Design review of an antibody Fv against a HicA family toxin

The starting design was an antibody Fv of 230 residues, directed at a type II toxin-antitoxin system HicA family toxin from a Chloroflexota bacterium.

Target: MPRRPRVTGRKVAKVLEKAGFILSRTRGSHHIYRHPESGRRVTVPVHRGRIIPPGTLANILRQAGLNWEDFEGLL

Starting design: VH: EVQLQESGPGLVQPSQSLSITCTVSGFSLSEYHVHWVRQSPGKGLEWLGVIGPSGFEKYNAAFISRLSISKDNSKSQVFFKMNSLQTNDTAIYFCVRGVSLLDKISYWGQGTLVTVSA VL: DVLMTQTPLSLPVSLGDQASISCRSSQTLVSSDGKGYLEWYLQKPGQSPKLLIYKLSNRFSGVPDRFSGSGSGTDFTLKISRVEAADLGVYYCFQNRRLPYTFGGGTKLEIK

In silico complex, binder last:
């Protein structure tokens, strides 16, 4: 398996913003993003200093419609 | 209806700064990106940079040392400032609405001609 | 930077002709999942560019179906099946896969 970037929820949220997502609401540690044109919604768990688990990150990218190349290019 | 309109100085002397205001309507700066593009006879169309909904900025590396983009969401205005202009900076400058860094730029302003002449 | 090379520089046509414009990129604009990061614009005299095609082959709202985009890897084509007077102007390709975003040099579609 190729290595995937180790990133925090905050870093993921910034990538989502670059990809056109906007913060819609916050429910505790869960930041909910929406894309105004595609209608996609993505929930990002944001915890102080925590790296998002790889499976969670893969799921976030799938919800956002981003491939790994897109994600890495927007870091 | 989506509209963008640039307002700039027209004539600038070499080594001076350029300021252009882009006024937008029909959409919110809290939801869309605004890109800056210029068009010149020597270099054609050039992408200069972008400001996003959250206020993040990205610049073409060739311009990053002298270009800044800012905005005021409540006034529906985006501000473009470029320092140290030279004659080869003569161009039509456009602001353009975009969806994201990886998706289409679709609605262009009319453009404003900036001439850099001694 | 991704270099975008358009051919031809000028394309003289008669009204009703089919036109074909080529764009080549110095790097692939198609990701491993098949997404294409290429757009086509038309700029008429005295106007700003207007989007025709995005994501390789999708027509933008209001663009007639006589416009079609295609391509793969580094080679891309815009076709116009029957040229009308409203189609005259300069066509640009544009890539948004890699910063800085870059445009082709333009192809002028003009009457013979």
């Amino acid at each position: 398996m190729p290595r995937r970037p180790r990133v925090t929820g905050r870093k993921v949220a910034k990538v989502l913003e670059k990809a056109g997502f906007i913060l819609s609401r916050t429910r505790g540690s869960h930041h909910i993003y929406r894309h105004p044109e595609s209608g996609r919604r993505v929930t990002v768990p944001v915890h102080r200093g925590r790296i998002i688990p790889p499976g969670t990150l893969a799921n976030i990218l799938r919800q956002a419609g981003l491939n790994w190349e897109d994600f890495e290019g927007l870091l | 209806e989506v509209q963008l309109q640039e307002s700039g100085p027209g004539l600038v002397q070499p080594s001076q700064s350029l300021s252009i205001t882009c006024t937008v309507s029909g959409f919110s700066l809290s939801e869309y990106h605004v890109h800056w593009v210029r068009q010149s006879p020597g270099k054609g169309l050039e992408w200069l940079g972008v400001i996003g909904p959250s206020g993040f900025e990205k610049y073409n590396a060739a311009f990053i040392s002298r270009l800044s983009i800012s905005k005021d969401n409540s006034k529906s205005q985006v501000f473009f400032k470029m320092n140290s202009l030279q004659t080869n900076d003569t161009a039509i400058y456009f602001c353009v609405r975009g969806v994201s860094l990886l998706d289409k730029i679709s609605y262009w302003g009319q453009g404003t001609l900036v001439t850099v002449s001694a | 930077d991704v270099l975008m090379t358009q051919t031809p520089l000028s394309l003289p046509v008669s009204l009703g002709d089919q036109a074909s414009i080529s764009c080549r990129s110095s790097q692939t604009l198609v990701s491993s999942d098949g997404k294409g990061y290429l757009e086509w614009y038309l700029q008429k005299p005295g106007q700003s560019p207007k989007l025709l095609i995005y994501k390789l082959s999708n027509r933008f709202s209001g663009v007639p179906d006589r416009f079609s985009g295609s391509g793969s890897g580094t080679d891309f084509t815009l076709k116009i099946s029957r040229v009308e007077a409203a189609d005259l102007g300069v066509y640009y390709c544009f890539q948004n896969r890699r910063l800085p975003y870059t445009f082709g040099g333009g192809t002028k579609l003009e009457i013979k």

Binder residues are marked HC (heavy chain) or LC (light chain), unmarked residues belong to the target, and numbering runs sequentially along each chain instead of following an antibody scheme. All structures and outcomes here were computed, and none was confirmed by experiment.

The heavy chain covered the helix end at Glu17 to Ala19, the strand residue Ile22 and the loop residue Glu37. In CDR-H2, HC Ser54 hydrogen-bonded to Glu17, HC Pro53 lay against Ile22, and HC Phe56 and HC Lys58 flanked Lys18. In CDR-H3, HC Arg97 and HC Lys104 formed salt bridges with Glu37, while HC Leu101 and HC Leu102 reached Leu74 on another helix. CDR-L1 made mostly polar contacts with Asn67, Glu69 and Asp70 around that helix's start.

Candidate 1. With HC p.Tyr32Val, HC p.Lys104Pro and LC p.Tyr37Phe, the predicted interaction with the target suffered. Originally, HC Tyr32 had rested against Glu37, HC Lys104 had paired with its charge, and LC Tyr37 had hydrogen-bonded to Asp70. The variant could not be placed reliably. Proline has no charge and phenylalanine no hydroxyl, so two acidic sites may have lost partners at once.

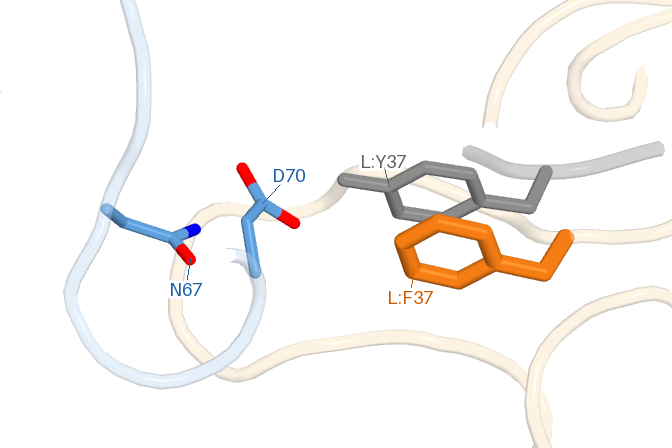
LC p.Tyr37Phe is shown near Asn67 and Asp70, with the old side chain in gray, the new one in orange and the target's residues in blue. Throughout, dashed lines are the polar contacts of just the one model drawn; the description keeps to bonds found in a majority of the models.

Candidate 2. Combining HC p.Phe56Leu with LC p.Tyr37Thr was likely a setback. In the current lead, still the starting design, HC Phe56 in CDR-H2 lay against Lys18 and LC Tyr37 in CDR-L1 reached Asp70. No dependable pose emerged. Leucine lacks the flat face that a ring offers a lysine, and threonine probably held its hydroxyl too near the backbone to replace tyrosine's.

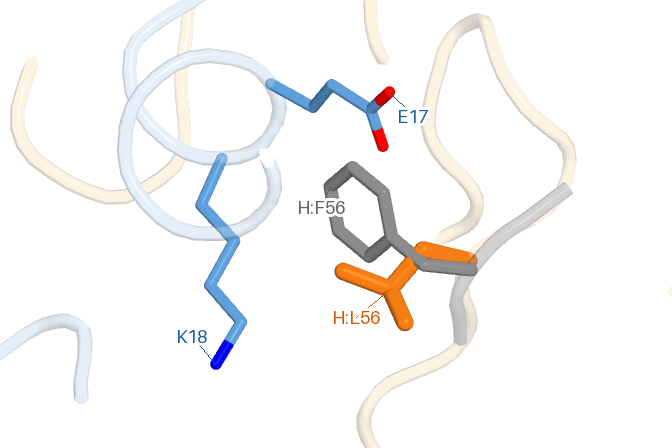
HC p.Phe56Leu is shown beside Glu17 and Lys18.

Candidate 3. HC p.Glu31Ser and LC p.Arg97Tyr yielded a binder predicted to grip the target less firmly than the current lead. HC Glu31 in CDR-H1 had only grazed Ile22 and Pro36, and LC Arg97 in CDR-L3 had only grazed Glu69. The new pose was uncertain, and such faint contacts did not explain the loss, although removing a positive charge near Glu69 may have contributed.

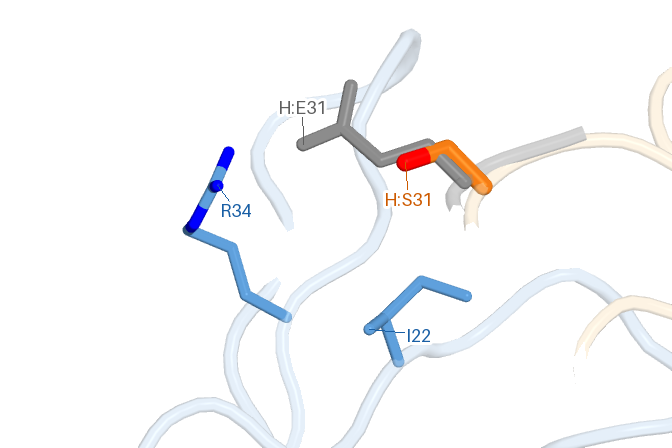
HC p.Glu31Ser is shown with Ile22 and Arg34.

Candidate 4. Upon HC p.Ser100Thr and LC p.Tyr37Arg, the complex was predicted to form far less readily. HC Ser100 in CDR-H3 had sat against Ala19, where threonine's extra methyl group may have lacked room. Arginine could in principle have paired with Asp70, but it is longer and more flexible than the tyrosine that bonded there. Without a trustworthy pose, neither idea could be checked.

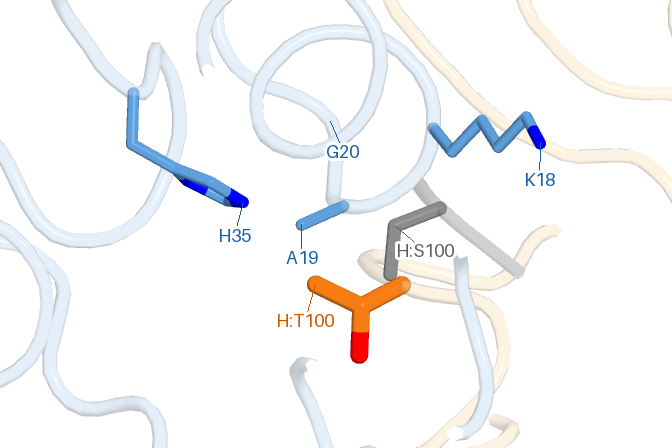
HC p.Ser100Thr is shown with Lys18, Ala19, Gly20 and His35.

Candidate 5. With LC p.Ser32Asn and LC p.Lys35Asn, both in CDR-L1, the modelled interaction suffered badly. LC Ser32 had hydrogen-bonded to Glu69, while LC Lys35 had bonded to the Gly65 backbone and formed a salt bridge with Asp70. The variant found no convincing placement. Asparagine is bulkier than serine and shorter than lysine, without its charge, so either edit could have disturbed this polar network.

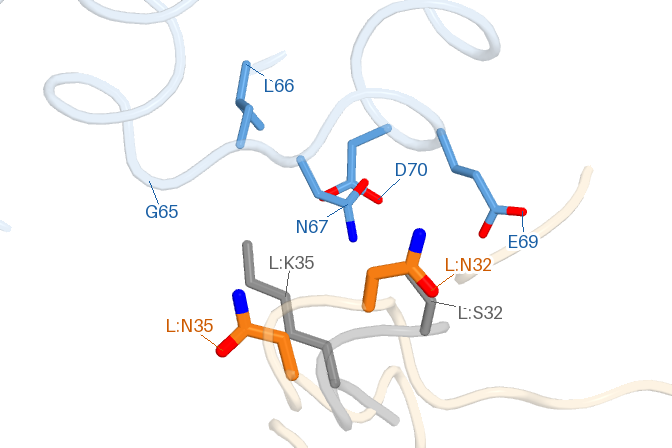
LC p.Lys35Asn and LC p.Ser32Asn are shown with Gly65, Leu66, Asn67, Glu69 and Asp70.

Candidate 6. The combination of HC p.Glu57Thr, HC p.Ser100Gly and LC p.Lys35Asn was likely a large improvement. HC position 57 in CDR-H2 had no lasting target contact with either side chain. HC Gly100 only brushed Lys18, Ala19 and Gly20, where serine had pressed on Ala19. LC Asn35 gave up the lysine's bonds to Gly65 and Asp70 and just skimmed Asn67. These thinner contacts did not themselves explain the gain, though glycine may have let CDR-H3 settle more comfortably over the helix end. All three edits were carried forward into the current lead.

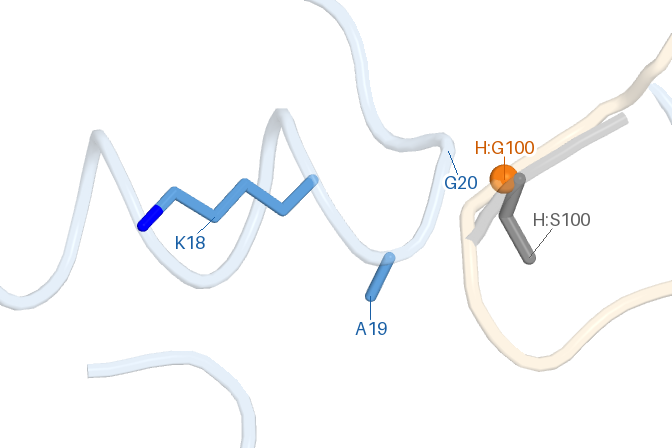
HC p.Ser100Gly is shown with Lys18, Ala19 and Gly20.

Candidate 7. HC p.Leu101Gly and LC p.Tyr37His gave a binder expected to hold the target far less firmly than the current lead. HC Leu101 had spanned Lys18 and Leu74 and made a backbone-to-backbone hydrogen bond with Lys18. LC Tyr37 had both bonded to and leaned on Asp70. The variant's position was unresolved. Glycine removed a hydrophobic link between the two helices and may have loosened the loop, while histidine may have been too short to stand in for tyrosine.

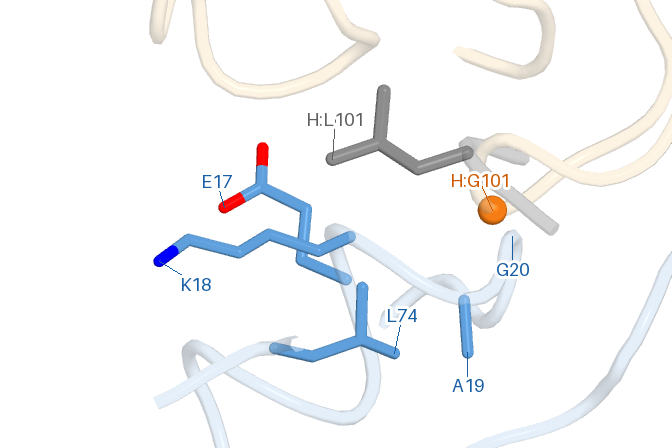
HC p.Leu101Gly is shown near Glu17 to Gly20 and Leu74, with the variant overlaid on the earlier design's pose.

Candidate 8. After HC p.His33Phe and HC p.Gly100Ser, the computed complex formed far less readily. HC His33 in CDR-H1 had lightly touched Glu17, Lys18 and Gly20, whereas phenylalanine packed against Lys18. The restored serine again met Ala19, and LC Ser31 gained packing against Glu69. More contact thus accompanied a poorer outcome, perhaps because the added bulk crowded the helix end.

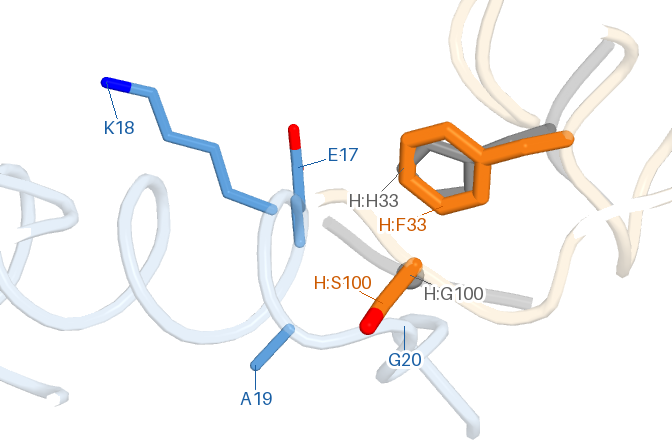
HC p.His33Phe and HC p.Gly100Ser are shown with Glu17, Lys18, Ala19 and Gly20.

Candidate 9. With HC p.Pro53Ala, HC p.Gly100Ser and LC p.Asn35Lys, the predicted interaction suffered heavily. The binder shifted on the target, and HC Ala53 did not keep the proline's contact with Ile22. HC Ser100 only skimmed Lys18 to Gly20, as glycine had. LC Lys35 recovered its hydrogen bond to the Gly65 backbone but not its salt bridge. The shift suggested a poorer overall fit, which could not be assigned to any one edit.

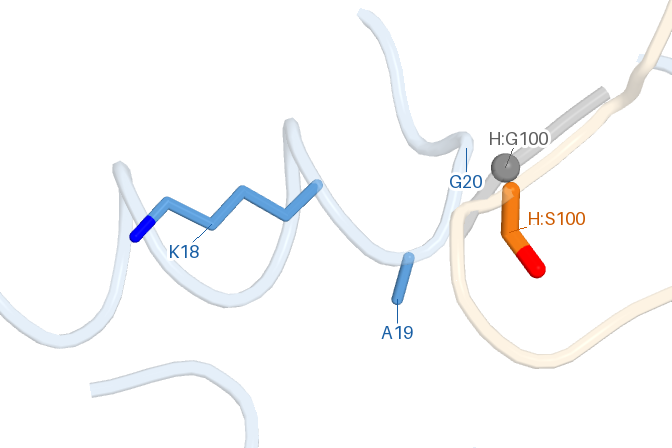
HC p.Gly100Ser is shown alongside Lys18, Ala19 and Gly20.

Candidate 10. Pairing HC p.His33Arg with HC p.Phe56Tyr was likely a major setback. HC His33 had sat at the edge of Glu17, Lys18 and Gly20, and HC Phe56 had covered Lys18. No reliable pose was obtained. Arginine would have brought bulk and positive charge close to that lysine, and tyrosine's hydroxyl may have had no suitable partner.

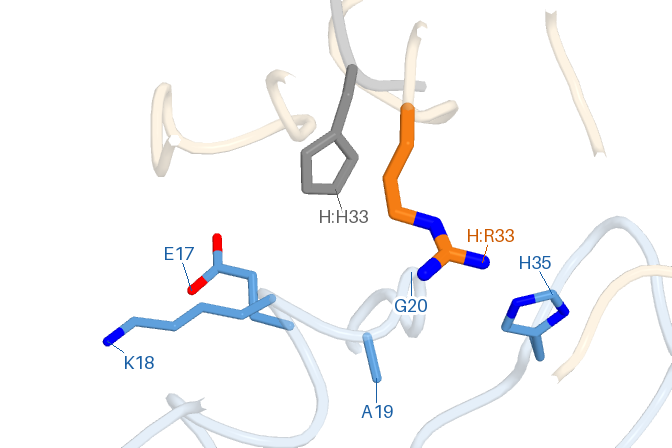
HC p.His33Arg is shown with Glu17 to Gly20 and His35.

Candidate 11. HC p.Glu31Ile and HC p.Pro53Ala yielded a binder predicted to grip more firmly than the current lead. In that lead, HC Glu31 had lain against Ile22 and formed a salt bridge with Arg34, whereas isoleucine packed against Pro36. HC Ala53 kept only a light touch on Ile22. Elsewhere, HC Asp103 gained a hydrogen bond to His35 and HC Ser54 lost its bond to Glu17. A nonpolar side chain on the proline ring, together with the new bond, may have outweighed the losses. Both edits were kept.

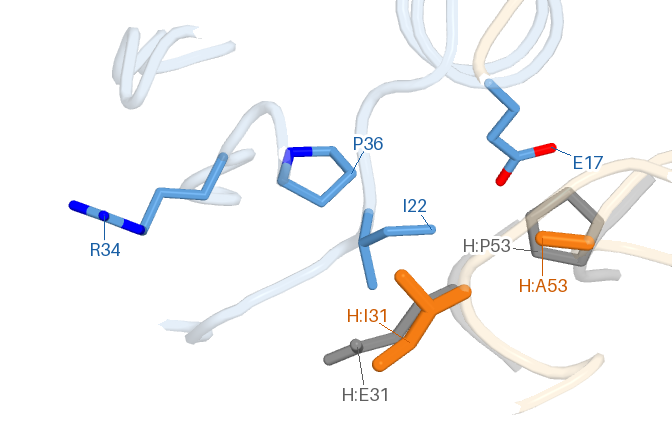
HC p.Glu31Ile and HC p.Pro53Ala are shown with Glu17, Ile22, Arg34 and Pro36.

Candidate 12. Upon HC p.Lys58Leu and LC p.Tyr101Phe, the complex was expected to form more readily. HC Lys58 had held a positive charge close to Lys18, and leucine packed against that residue instead. Nearby, HC His33 gained a hydrogen bond to the Glu17 backbone, HC Ser54 regained its bond to Glu17, and HC Phe56 extended its packing to Glu17. LC position 101 in CDR-L3 had no stable target contact before or after. Relief of charge repulsion was the most plausible explanation, although the edits were not tested apart. Both entered the current lead.

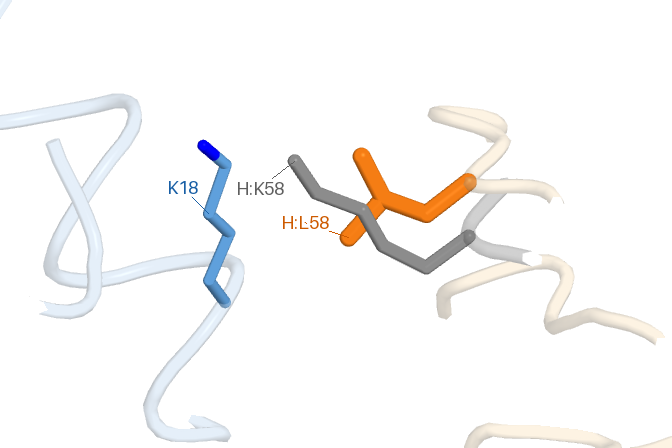
HC p.Lys58Leu is shown beside Lys18.

Candidate 13. With HC p.Phe56Pro, HC p.Gly100Asp and LC p.Ser32Asp, the modelled interaction suffered severely. HC Phe56 had covered Glu17 and Lys18, HC Gly100 had skirted the helix end, and LC Ser32 had bonded to Glu69 through both backbone and side chain. The variant could not be docked with confidence. Proline removed the aromatic ring, HC Asp100 put a charge into a probably tight space, and LC Asp32 would likely have repelled Glu69.

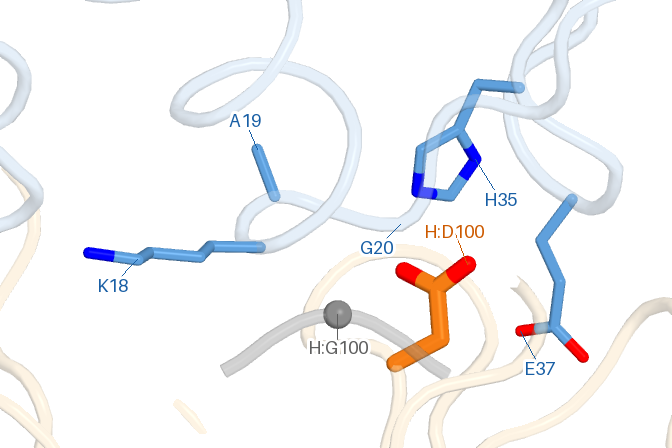
HC p.Gly100Asp is shown near Lys18 to Gly20, His35 and Glu37, with the variant overlaid on the earlier design's pose.

Candidate 14. Restoring two starting residues through HC p.Gly100Ser and LC p.Asn35Lys was likely a large setback. HC Ser100 again pressed on Ala19. Where LC Asn35 had made no persistent contact, lysine recovered its bonds to Gly65 and Asp70, but HC Asp103 lost its hydrogen bond to His35. Since HC Thr57 remained, the result pointed to the other two edits of candidate 6 as important. Candidates 5 and 8 had fared badly with asparagine and without glycine, which hinted at the glycine, but each carried another edit too.

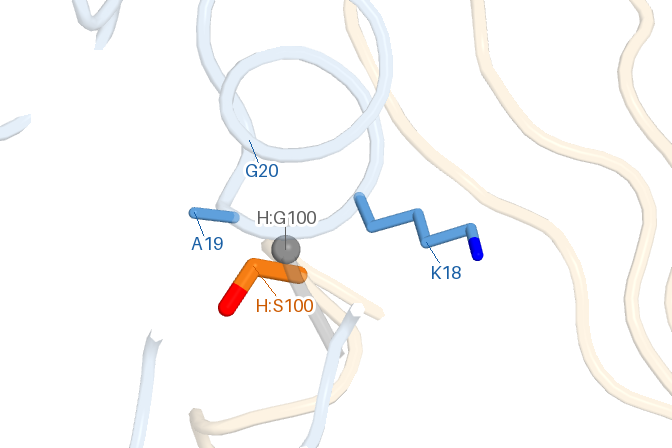
HC p.Gly100Ser is shown next to Lys18, Ala19 and Gly20.

Candidate 15. HC p.Ile31Val, HC p.Phe56Glu and LC p.Tyr37Phe produced a binder predicted to grip far less firmly than the current lead. HC Val31 kept contact with Pro36 and added Ile22. HC Glu56 made no sustained contact where phenylalanine had covered Glu17 and Lys18, possibly because Glu17 repelled it. LC Phe37 still leaned on Asp70 but could not hydrogen-bond to it. HC Ser54 also lost its packing on Glu17, and LC Ser32 a hydrogen bond to Glu69. The missing ring and hydroxyl seemed likelier causes than the valine.

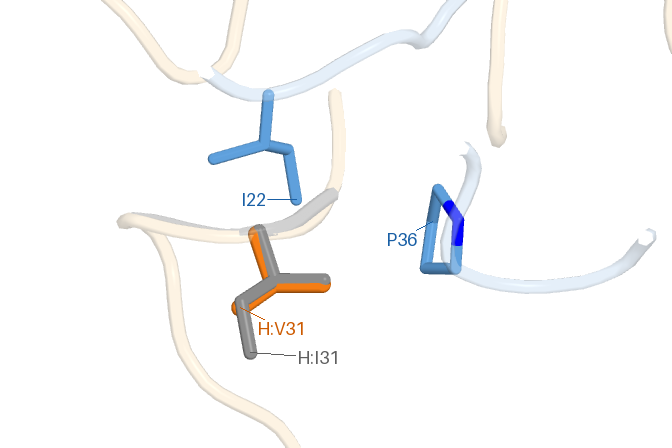
HC p.Ile31Val is shown with Ile22 and Pro36.

Candidate 12 was the best design overall, with a confidently modelled interface and predicted binding far better than the start. It carried HC p.Glu31Ile, p.Pro53Ala, p.Glu57Thr, p.Lys58Leu and p.Ser100Gly, together with LC p.Lys35Asn and p.Tyr101Phe.

Final design: VH: EVQLQESGPGLVQPSQSLSITCTVSGFSLSIYHVHWVRQSPGKGLEWLGVIGASGFTLYNAAFISRLSISKDNSKSQVFFKMNSLQTNDTAIYFCVRGVGLLDKISYWGQGTLVTVSA VL: DVLMTQTPLSLPVSLGDQASISCRSSQTLVSSDGNGYLEWYLQKPGQSPKLLIYKLSNRFSGVPDRFSGSGSGTDFTLKISRVEAADLGVYYCFQNRRLPFTFGGGTKLEIK

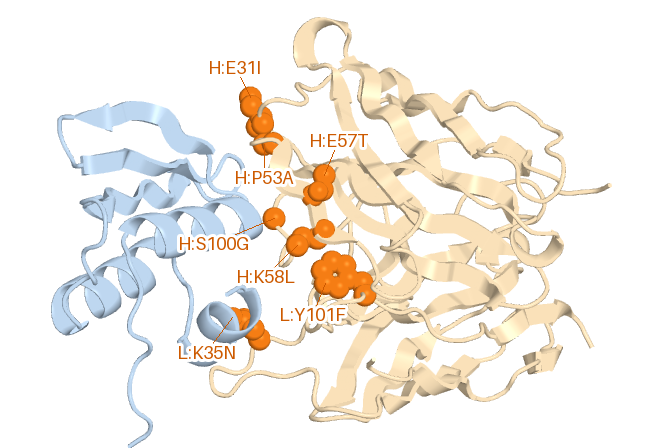
The whole final complex is shown with the target in pale blue, the binder in pale orange and the side chains that differ from the start as orange spheres.

Because edits always came in groups, the preferences at single positions remained inferences. Around Glu17 and Lys18, the predictions favored nonpolar cover from HC Phe56, HC Leu58 and HC Leu101, with hydrogen bonds from HC His33 and HC Ser54. They favored glycine at HC position 100 beside Ala19, and leucines at HC positions 101 and 102 against Leu74. The His35 to Glu37 stretch was served by HC Ile31 and HC Val99 on Pro36, HC Asp103 at His35, and the positive charges of HC Arg97 and HC Lys104 at Glu37. On the light chain, the favored arrangement had LC Ser31 and LC Asp33 at Asn67, LC Ser32 and LC Arg97 at Glu69, and both the ring and hydroxyl of LC Tyr37 at Asp70.

The predictions argued against any side chain tried at HC position 100, larger residues at HC position 33, positive charge beside Lys18 and negative charge facing Glu69. Every candidate that replaced HC Phe56 or LC Tyr37 fell behind. The salt bridges from HC Glu31 and LC Lys35 were dispensable, so the predictions appeared to favor a comfortable fit over the Glu17 to Gly20 helix end above collecting every available charge pair.